# Side-chain swaps in a minibinder against ZapB

The target was ZapB, a bacterial cell division protein, here from Oceanospirillales and possibly representing only one domain. The site was an extended helical surface, with leucines and a tryptophan set among charged and polar residues, facing both helices of a 93-residue minibinder. All structures and binding effects described here were computed, not measured.

Target sequence: MSIESLGQLESKIQNAIDTIALNKMEVEELREAKTRLEEENAQLKQELQAWTERVSSLIGKLDSLAEEAL

Starting binder: SPSSPSSRSSRSSRRLARIARKLAIYRRKLAGHQRDVNAQEDEVDDLEEAADDLRDDPGDDPADRLAKIPILRAKLAKLRDSLQRQADALDAL

Modelled complex:
């Protein structure tokens, strides 16, 4: 193997190492983004649950008012 | 070959690109749900005020008050169903 061919092989290996490192960084960034979106989803679900309970309470008040008016 | 380091790197890049697109879709759908929930806050507040007004200020005509109760109740039932559908959509996301 020539000195020039060995240098080309070393460069290809270094490029592969660099690509793996970049891909690991992107995986971690995507994992963090997924976690944040899941947290936002959970917060929105909690808000919807609270409003569903509030609306159900209002329906109950109206049912009581209807009973009083009769 | 498909098992070469260059081929595996290209396949990994395409897989990461697909994951990123799925997260972008997730983000867009969640933002839409957030806007829908925010818009419904005003409706919940308006319907609550209307219910409180019926309780606290019966007005001059008892028949008019009695007619308003089922109308307001139907609006609240529709809103409850809408909130449940949004919760179901978030679970499916």
């Amino acid at each position: 193997m020539s000195i020039e061919s060995l240098g080309q092989l070393e460069s290809k290996i270094q490029n592969a190492i660099d690509t793996i490192a970049l891909n690991k960084m992107e995986v971690e960034e995507l994992r963090e983004a997924k976690t944040r979106l899941e947290e936002e989803n959970a917060q929105l679900k909690q808000e919807l649950q609270a409003w569903t309970e509030r609306v159900s309470s209002l329906i109950g008040k109206l049912d009581s008012l209807a009973e009083e008016a009769l | 070959s498909p098992s070469s380091p260059s081929s595996r790197s290209s396949r990994s890049s395409r897989r990461l690109a697909r994951i990123a697109r799925k997260l972008a879709i997730y983000r867009r759908k969640l933002a839409g749900h957030q806007r829908d929930v925010n818009a419904q806050e005003d409706e919940v507040d308006d319907l609550e005020e209307a219910a409180d007004d019926l309780r606290d200020d019966p007005g001059d005509d008892p028949a008019d008050r009695l007619a308003k109760i089922p109308i307001l109740r139907a609006k609240l039932a529709k809103l409850r169903d809408s909130l449940q559908r949004q919760a179901d959509a978030l679970d499916a996301l």

Each design was made from, and compared with, the parent sequence, meaning the best one so far. All swaps were in the binder.

## L23F/L79M/L83F/L93W

The L23F/L79M/L83F/L93W variant, modelled with the target, was seemingly a much weaker binder. In the parent, binder L23 had rested against target L30 and K34, binder L79 against V55, and binder L83 against W51. The variant could not be placed reliably, perhaps because the bulkier side chains crowded the interface.

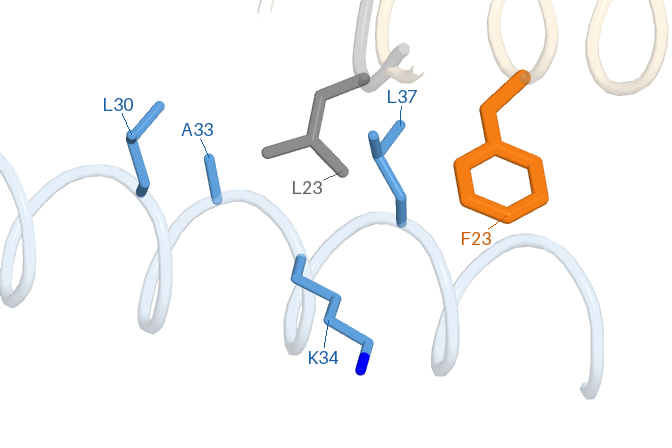
L23F, with the variant overlaid on the earlier pose, near target L30, A33, K34 and L37 (old side chain gray, new orange, target blue). Each close-up shows one of several predicted models, with close polar atoms joined by dashes; the text follows the consensus of the predictions, so the two can differ.

## V37Q/D91S

V37Q/D91S appeared beneficial to predicted binding. Binder Q37 kept valine's contacts with target L44, L48 and W51, while its amide added hydrogen bonds to target E47 and the L44 backbone. Binder S91 gave up a salt bridge to target K45. Glutamine plausibly suited a hydrophobic patch with polar edges, although neither swap was tested alone. This design became the parent sequence.

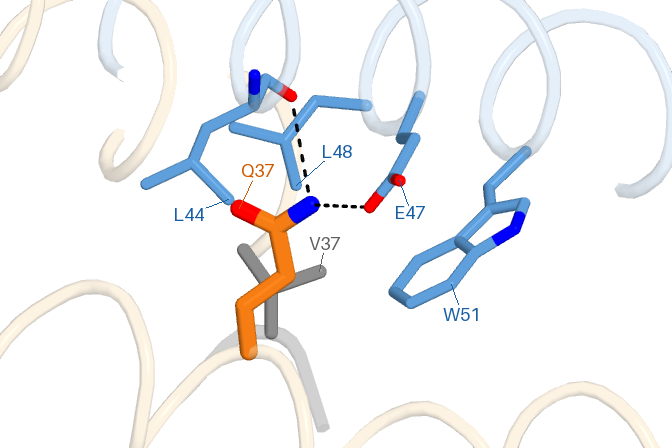
V37Q with target L44, E47, L48 and W51.

## L30W/Q37M

The computed call for L30W/Q37M was that binding fell sharply. Binder W30 kept leucine's neighbors and added a hydrogen bond to the target E40 backbone. Binder M37 stayed against target L44, L48 and W51 but lacked glutamine's hydrogen bonds. Either that loss or the indole's bulk may have been costly.

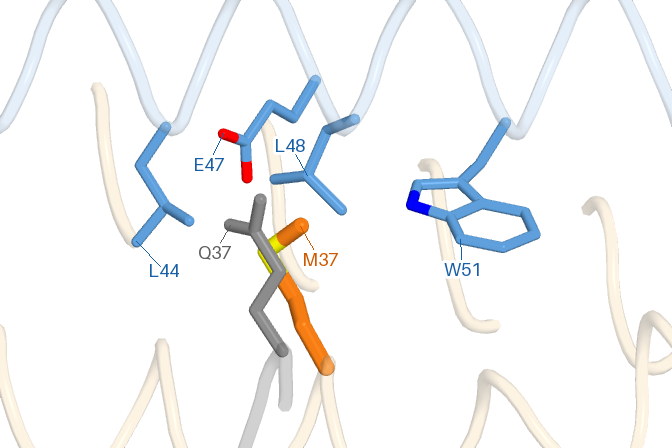
Q37M beside target L44, E47, L48 and W51.

## E48Y/D52F/R55E/L90E

Checked in silico, E48Y/D52F/R55E/L90E looked like a major downgrade, with no dependable binding arrangement. The swaps removed binder E48, the salt-bridge partner of target R54, and put a charge where binder L90 had nestled among target N41, L44 and K45. Any relief of repulsion between binder R55 and target K61 apparently failed to compensate.

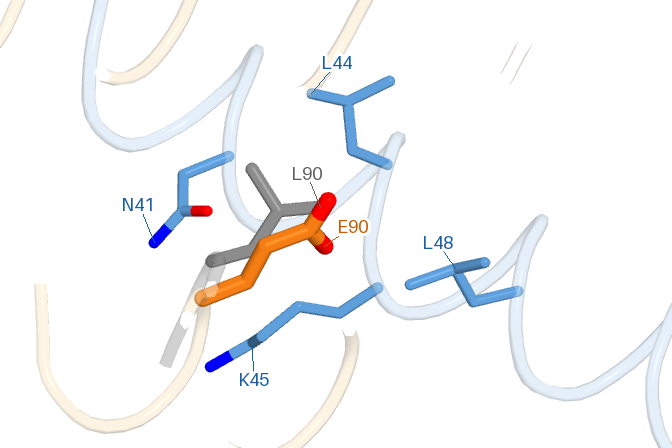
L90E near target N41, L44, K45 and L48.

## L16Y/Y26W/S91A/L93S

In the modelled complex, the L16Y/Y26W/S91A/L93S variant seemed a weaker binder. Binder Y16 exchanged contact with target N23 for L30. Binder W26 lay against target L37, E38 and N41 but lost tyrosine's hydrogen bond to N41, a possible cause. Binder positions 91 and 93 had little contact before or after.

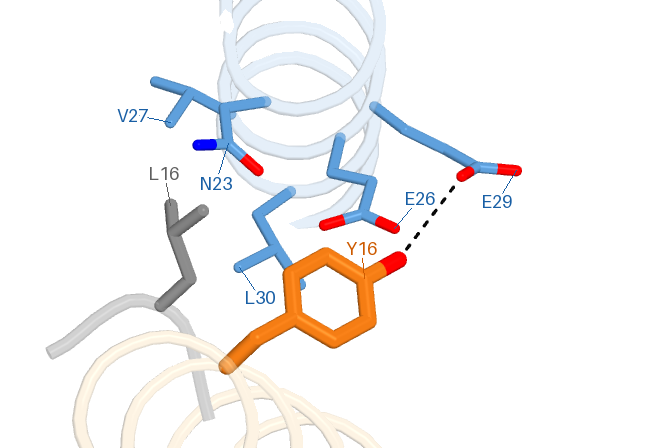
L16Y among target N23, E26, V27, E29 and L30.

## E41I/A77L

E41I/A77L appeared inconsequential for predicted binding. Binder I41 met target W51 as glutamate had, and binder L77 reached target I59 more fully than alanine. Meanwhile binder Q37 lost contact with target L44 and W51, so gains and losses may have cancelled. The parent sequence was retained.

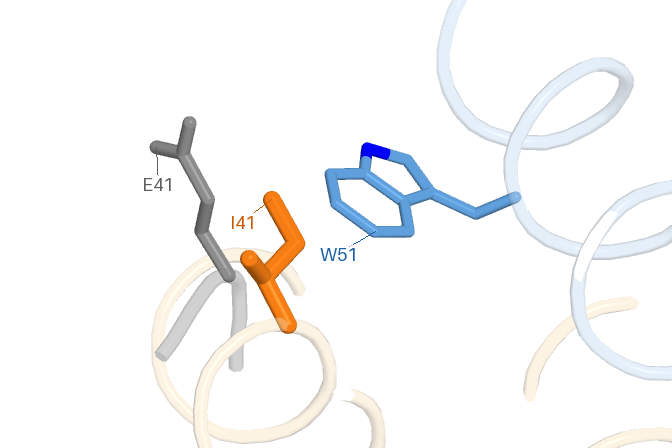
E41I next to target W51.

## R65Y/L72V/R73Y/L76I

For R65Y/L72V/R73Y/L76I, the prediction was that binding dropped steeply. Binder L72 and L76 had covered the hydrophobic stretch from target V55 to L62, and binder R73 had paired with target D63. The pose shifted, leaving binder V72 against target L9 and binder I76 grazing target I13. The lost charge and β-branched replacements may have loosened the second helix's hold.

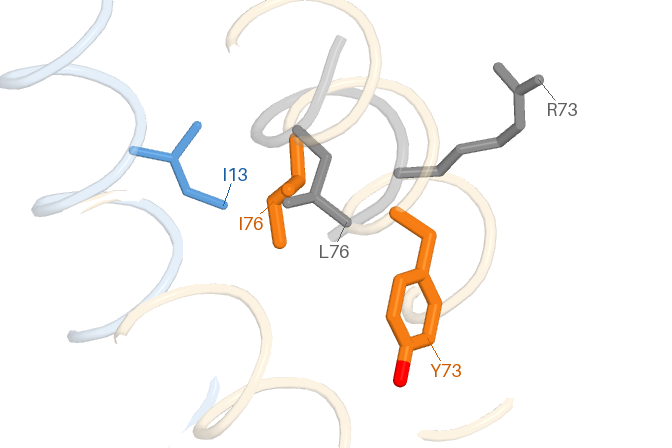
L76I and R73Y near target I13, with the old binder overlaid on the new pose.

## L30R/Q37W

L30R/Q37W looked like a large downgrade in silico. Binder R30 formed a salt bridge to target E40 but left target L37 and L44. Binder W37 touched target L48 and W51, without glutamine's hydrogen bonds or its L44 contact. The new charge pair apparently could not make up for uncovering these leucines.

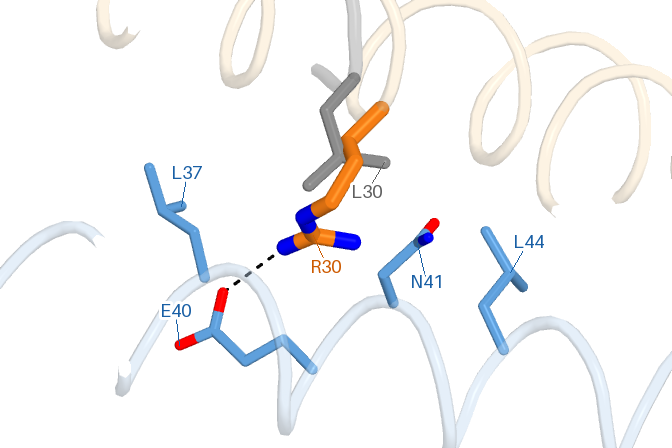
L30R with target L37, E40, N41 and L44.

## L23Y/L30I/I69R/Q86V

The modelled L23Y/L30I/I69R/Q86V variant was seemingly a far weaker binder, and its pose moved. Binder I30 only brushed the residues that leucine had fitted against, suggesting that shape mattered as well as hydrophobicity. Binder Y23 lost target L30 and binder R69 lost target L65, while binder V86 kept target L48.

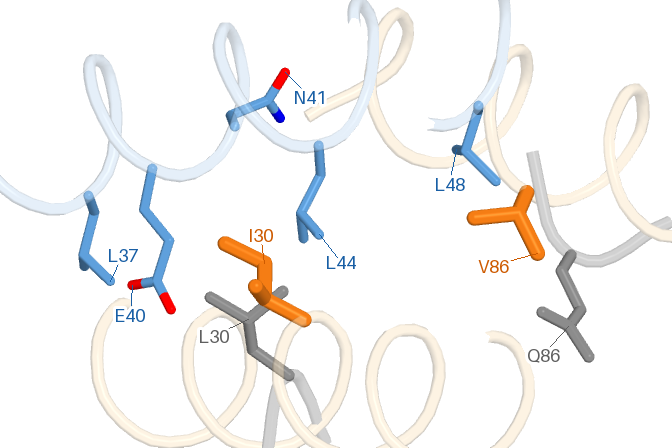
L30I and Q86V along target L37, E40, N41, L44 and L48.

## R27E/R80L/Q86L/S91D

R27E/R80L/Q86L/S91D appeared detrimental to predicted binding. Binder L80 moved from target I59 to T52 and V55, while binder E27 and L86 kept their predecessors' partners. Binder D91 restored the salt bridge to target K45, but the net charge became more negative against an acidic target. The contacts offered no clear explanation.

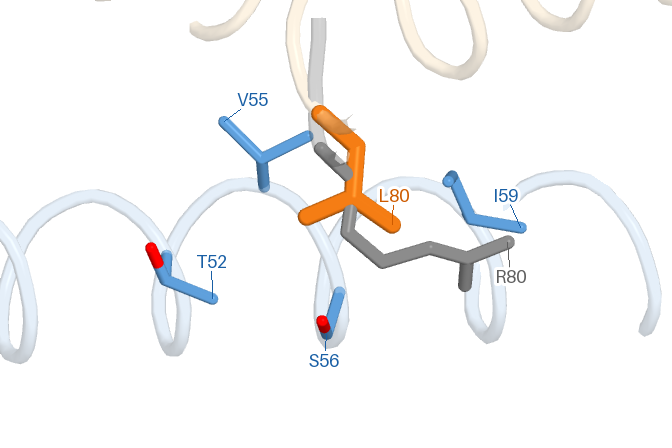
R80L beside target T52, V55, S56 and I59.

## L23V/Q34R/E41K/A51V

The computed call for L23V/Q34R/E41K/A51V was that binding rose. Binder R34 traded contact with target L44 for a salt bridge to E40, and binder V51 reached target L58 and L62, which alanine had scarcely met. Binder V23 and K41 kept the previous partners, though binder Q37 lost its bond to target E47. Near the N-terminus, binder S9 gained target A16 and I20, and binder S12 hydrogen-bonded to target N23. Better charge matching and fuller packing may both have helped. This design became the parent sequence.

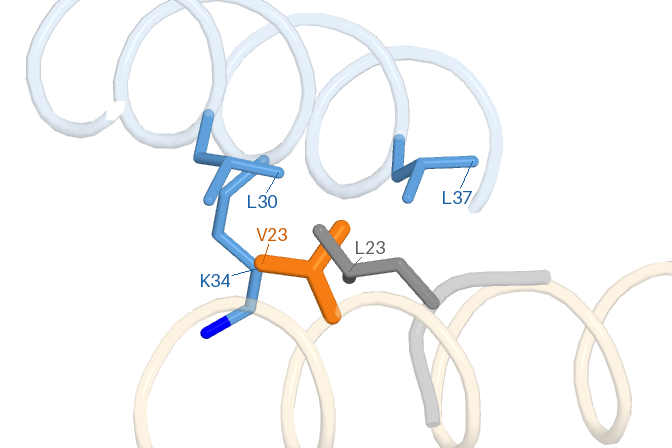
L23V with target L30, K34 and L37.

## R15V/L30M/R34L/R73L

Assessed in silico, R15V/L30M/R34L/R73L looked like a downgrade. Binder V15 removed a like-charge encounter with target R31, and binder M30 kept leucine's neighbors. However, the leucines at binder positions 34 and 73 abolished salt bridges to target E40 and D63, a plausible cost. The new contacts of binder S9 and S12 also disappeared.

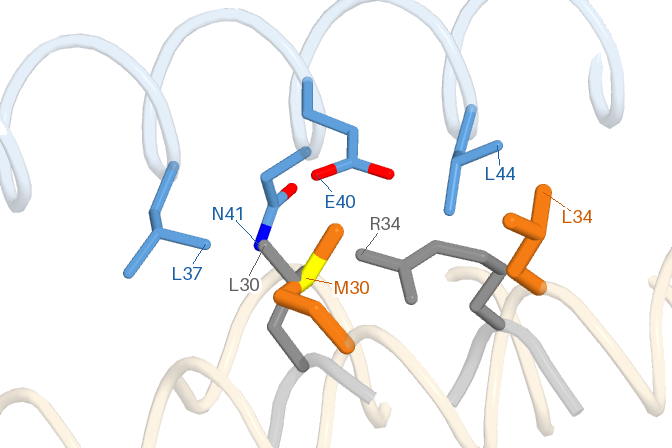
L30M and R34L near target L37, E40, N41 and L44.

## R8I/L16M/Y26H/R73T

Modelled with the target, the R8I/L16M/Y26H/R73T variant seemed a much weaker binder and adopted a different pose. Binder M16 lay against target T19 and I20 instead of N23, E26 and V27. Binder H26 lacked the hydrogen bond to target N41, and binder T73 the salt bridge to D63. Those polar links may have helped hold the helices in register.

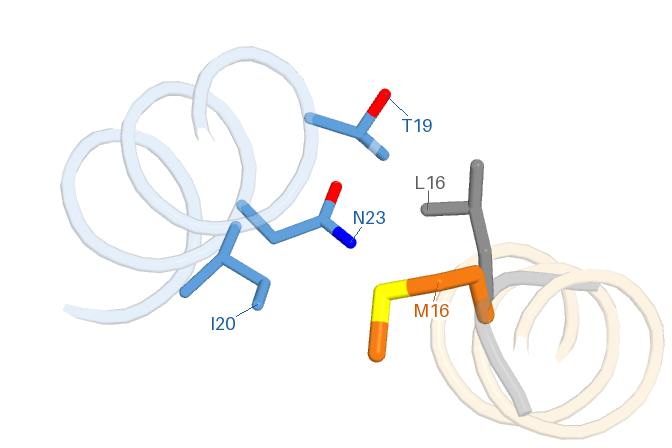
L16M near target T19, I20 and N23, with the old binder overlaid on the new pose.

## R8E/S12R/Q37W/R65L

R8E/S12R/Q37W/R65L appeared strongly detrimental to predicted binding. Binder W37 touched target L44, E47, L48 and W51 but made no backbone hydrogen bond. Binder R12 lost serine's contact with target I20 and its bond to N23, perhaps being too long for that close approach. Binder positions 8 and 65 remained peripheral.

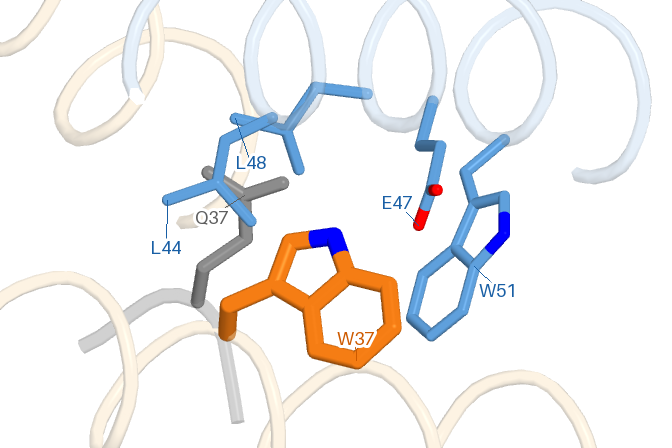
Q37W among target L44, E47, L48 and W51.

## P5D/V23I/A77E/L83E

The prediction for P5D/V23I/A77E/L83E was that binding went well down. Binder E83 hydrogen-bonded to target T52 but placed a carboxylate against target L48 and W51, where shedding water was probably costly. Binder D5 lost proline's contact with target I13, and binder I23 lost target K34. Binder E77 remained marginal.

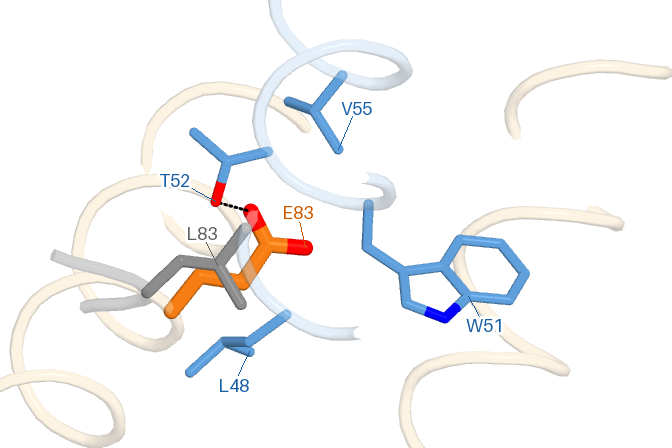
L83E with target L48, W51, T52 and V55.

## Q40E/K41R/I69A/L76Y

In silico, Q40E/K41R/I69A/L76Y looked like a substantial downgrade. Binder A69 largely surrendered isoleucine's hold on target L62, L65 and A66. Binder Y76 kept leucine's partners, though its larger, hydroxyl-bearing ring may have fitted them poorly. Binder positions 40 and 41 changed little, while binder S9 and S12 lost contacts.

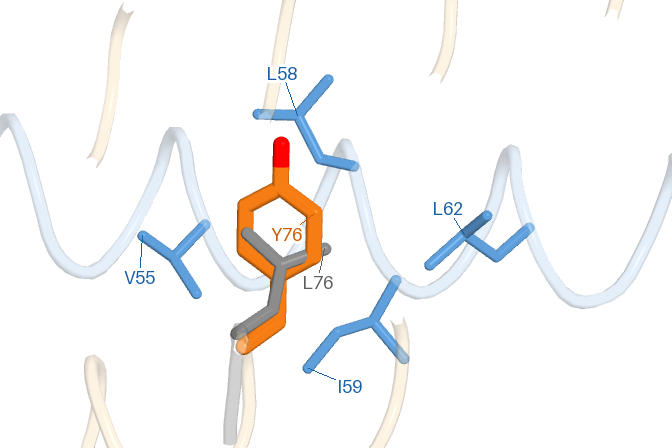
L76Y against target V55, L58, I59 and L62.

## Q37R/D52T/L76I/L79M

The Q37R/D52T/L76I/L79M variant, as modelled, was seemingly a far weaker binder and sat differently on the target. Binder R37 paired with target E40, away from the L44–W51 patch, and binder T52 lacked aspartate's salt bridge to target K61. Binder I76 and M79 slid toward target L48. The new contacts probably reflected a less favorable register.

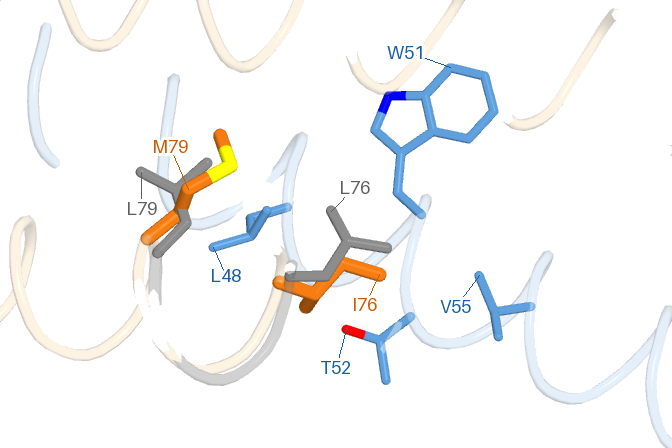
L76I and L79M near target L48, W51, T52 and V55, with the old binder overlaid on the new pose.

## L16Y/L30W/D45H/L76I

L16Y/L30W/D45H/L76I appeared highly detrimental to predicted binding. Binder H45 lost the salt bridge to target R54, and binder I76 kept target L58 and I59 but lost V55 and L62. Binder W30 no longer met target L37, nor binder Y16 target N23 or V27. With losses spread along the interface, no single cause could be assigned.

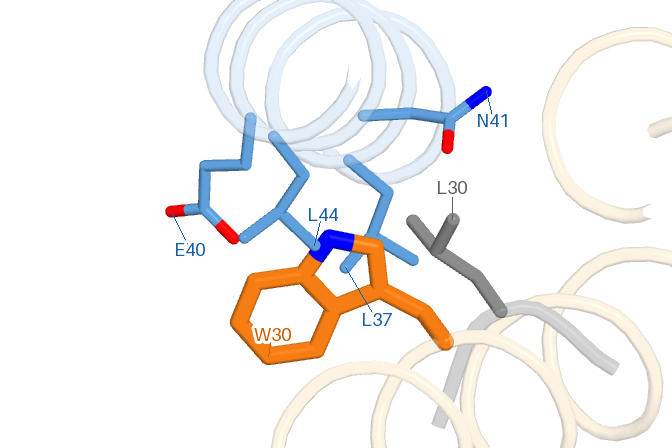
L30W beside target L37, E40, N41 and L44.

## Y26L/D52F

The computed call for Y26L/D52F was that binding declined. Binder L26 retained target L37 but lost K34 and the hydrogen bond to N41. Binder F52 lay against target L58 and K61 in place of the K61 salt bridge, and binder S9 and S12 again lost contacts. Hydrophobic surface seemed a poor substitute for these polar pairings.

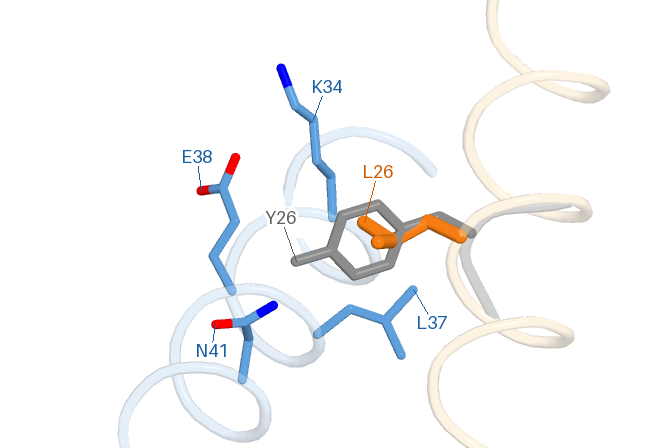
Y26L with target K34, L37, E38 and N41.

## Final design and interface requirements

The best design combined V37Q/D91S with L23V/Q34R/E41K/A51V and was predicted to bind far better than the starting sequence.

Final binder: SPSSPSSRSSRSSRRLARIARKVAIYRRKLAGHRRDQNAQKDEVDDLEEAVDDLRDDPGDDPADRLAKIPILRAKLAKLRDSLQRQADALSAL

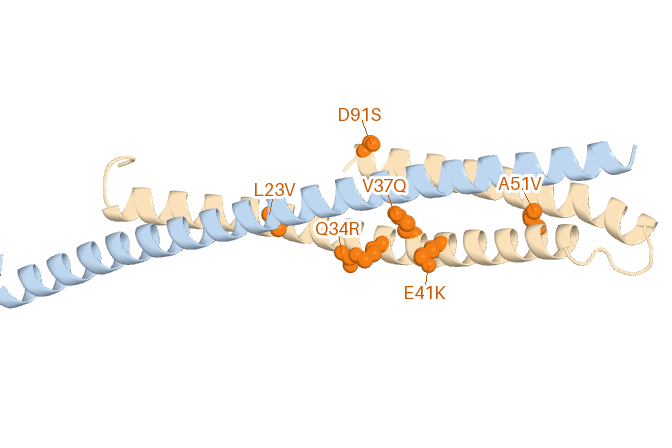
The final complex, with the target pale blue, the binder pale orange and side chains differing from the start as orange spheres.

Because swaps always came in groups, preferences at individual positions were inferences. The predictions favored aliphatic side chains along the target's hydrophobic stripe: binder L30 against target L37 and L44, binder L83 and L90 along target L44–W51, and binder V51, I69, L72 and L76 along target V55–A66. Leucine at binder positions 16 and 79 and valine at 23 completed this surface.

At the stripe's edges, the predictions favored matched polar partners. Binder Y26 hydrogen-bonded to target N41, binder Q37 to the target L44 backbone, and binder S12 and S13 to target N23. Binder R34 and R73 paired with target E40 and D63, binder D45 and E48 with target R54, and binder D52 with target K61.

The predictions disfavored designs that put aromatic bulk at binder positions 16, 23, 30, 37 or 76, isoleucine at 30 or 76, or charge at 30, 83 or 90, as well as those that traded the edge pairings for hydrophobic residues. An added salt bridge or hydrogen bond did not rescue predicted binding when the surrounding fit was disturbed.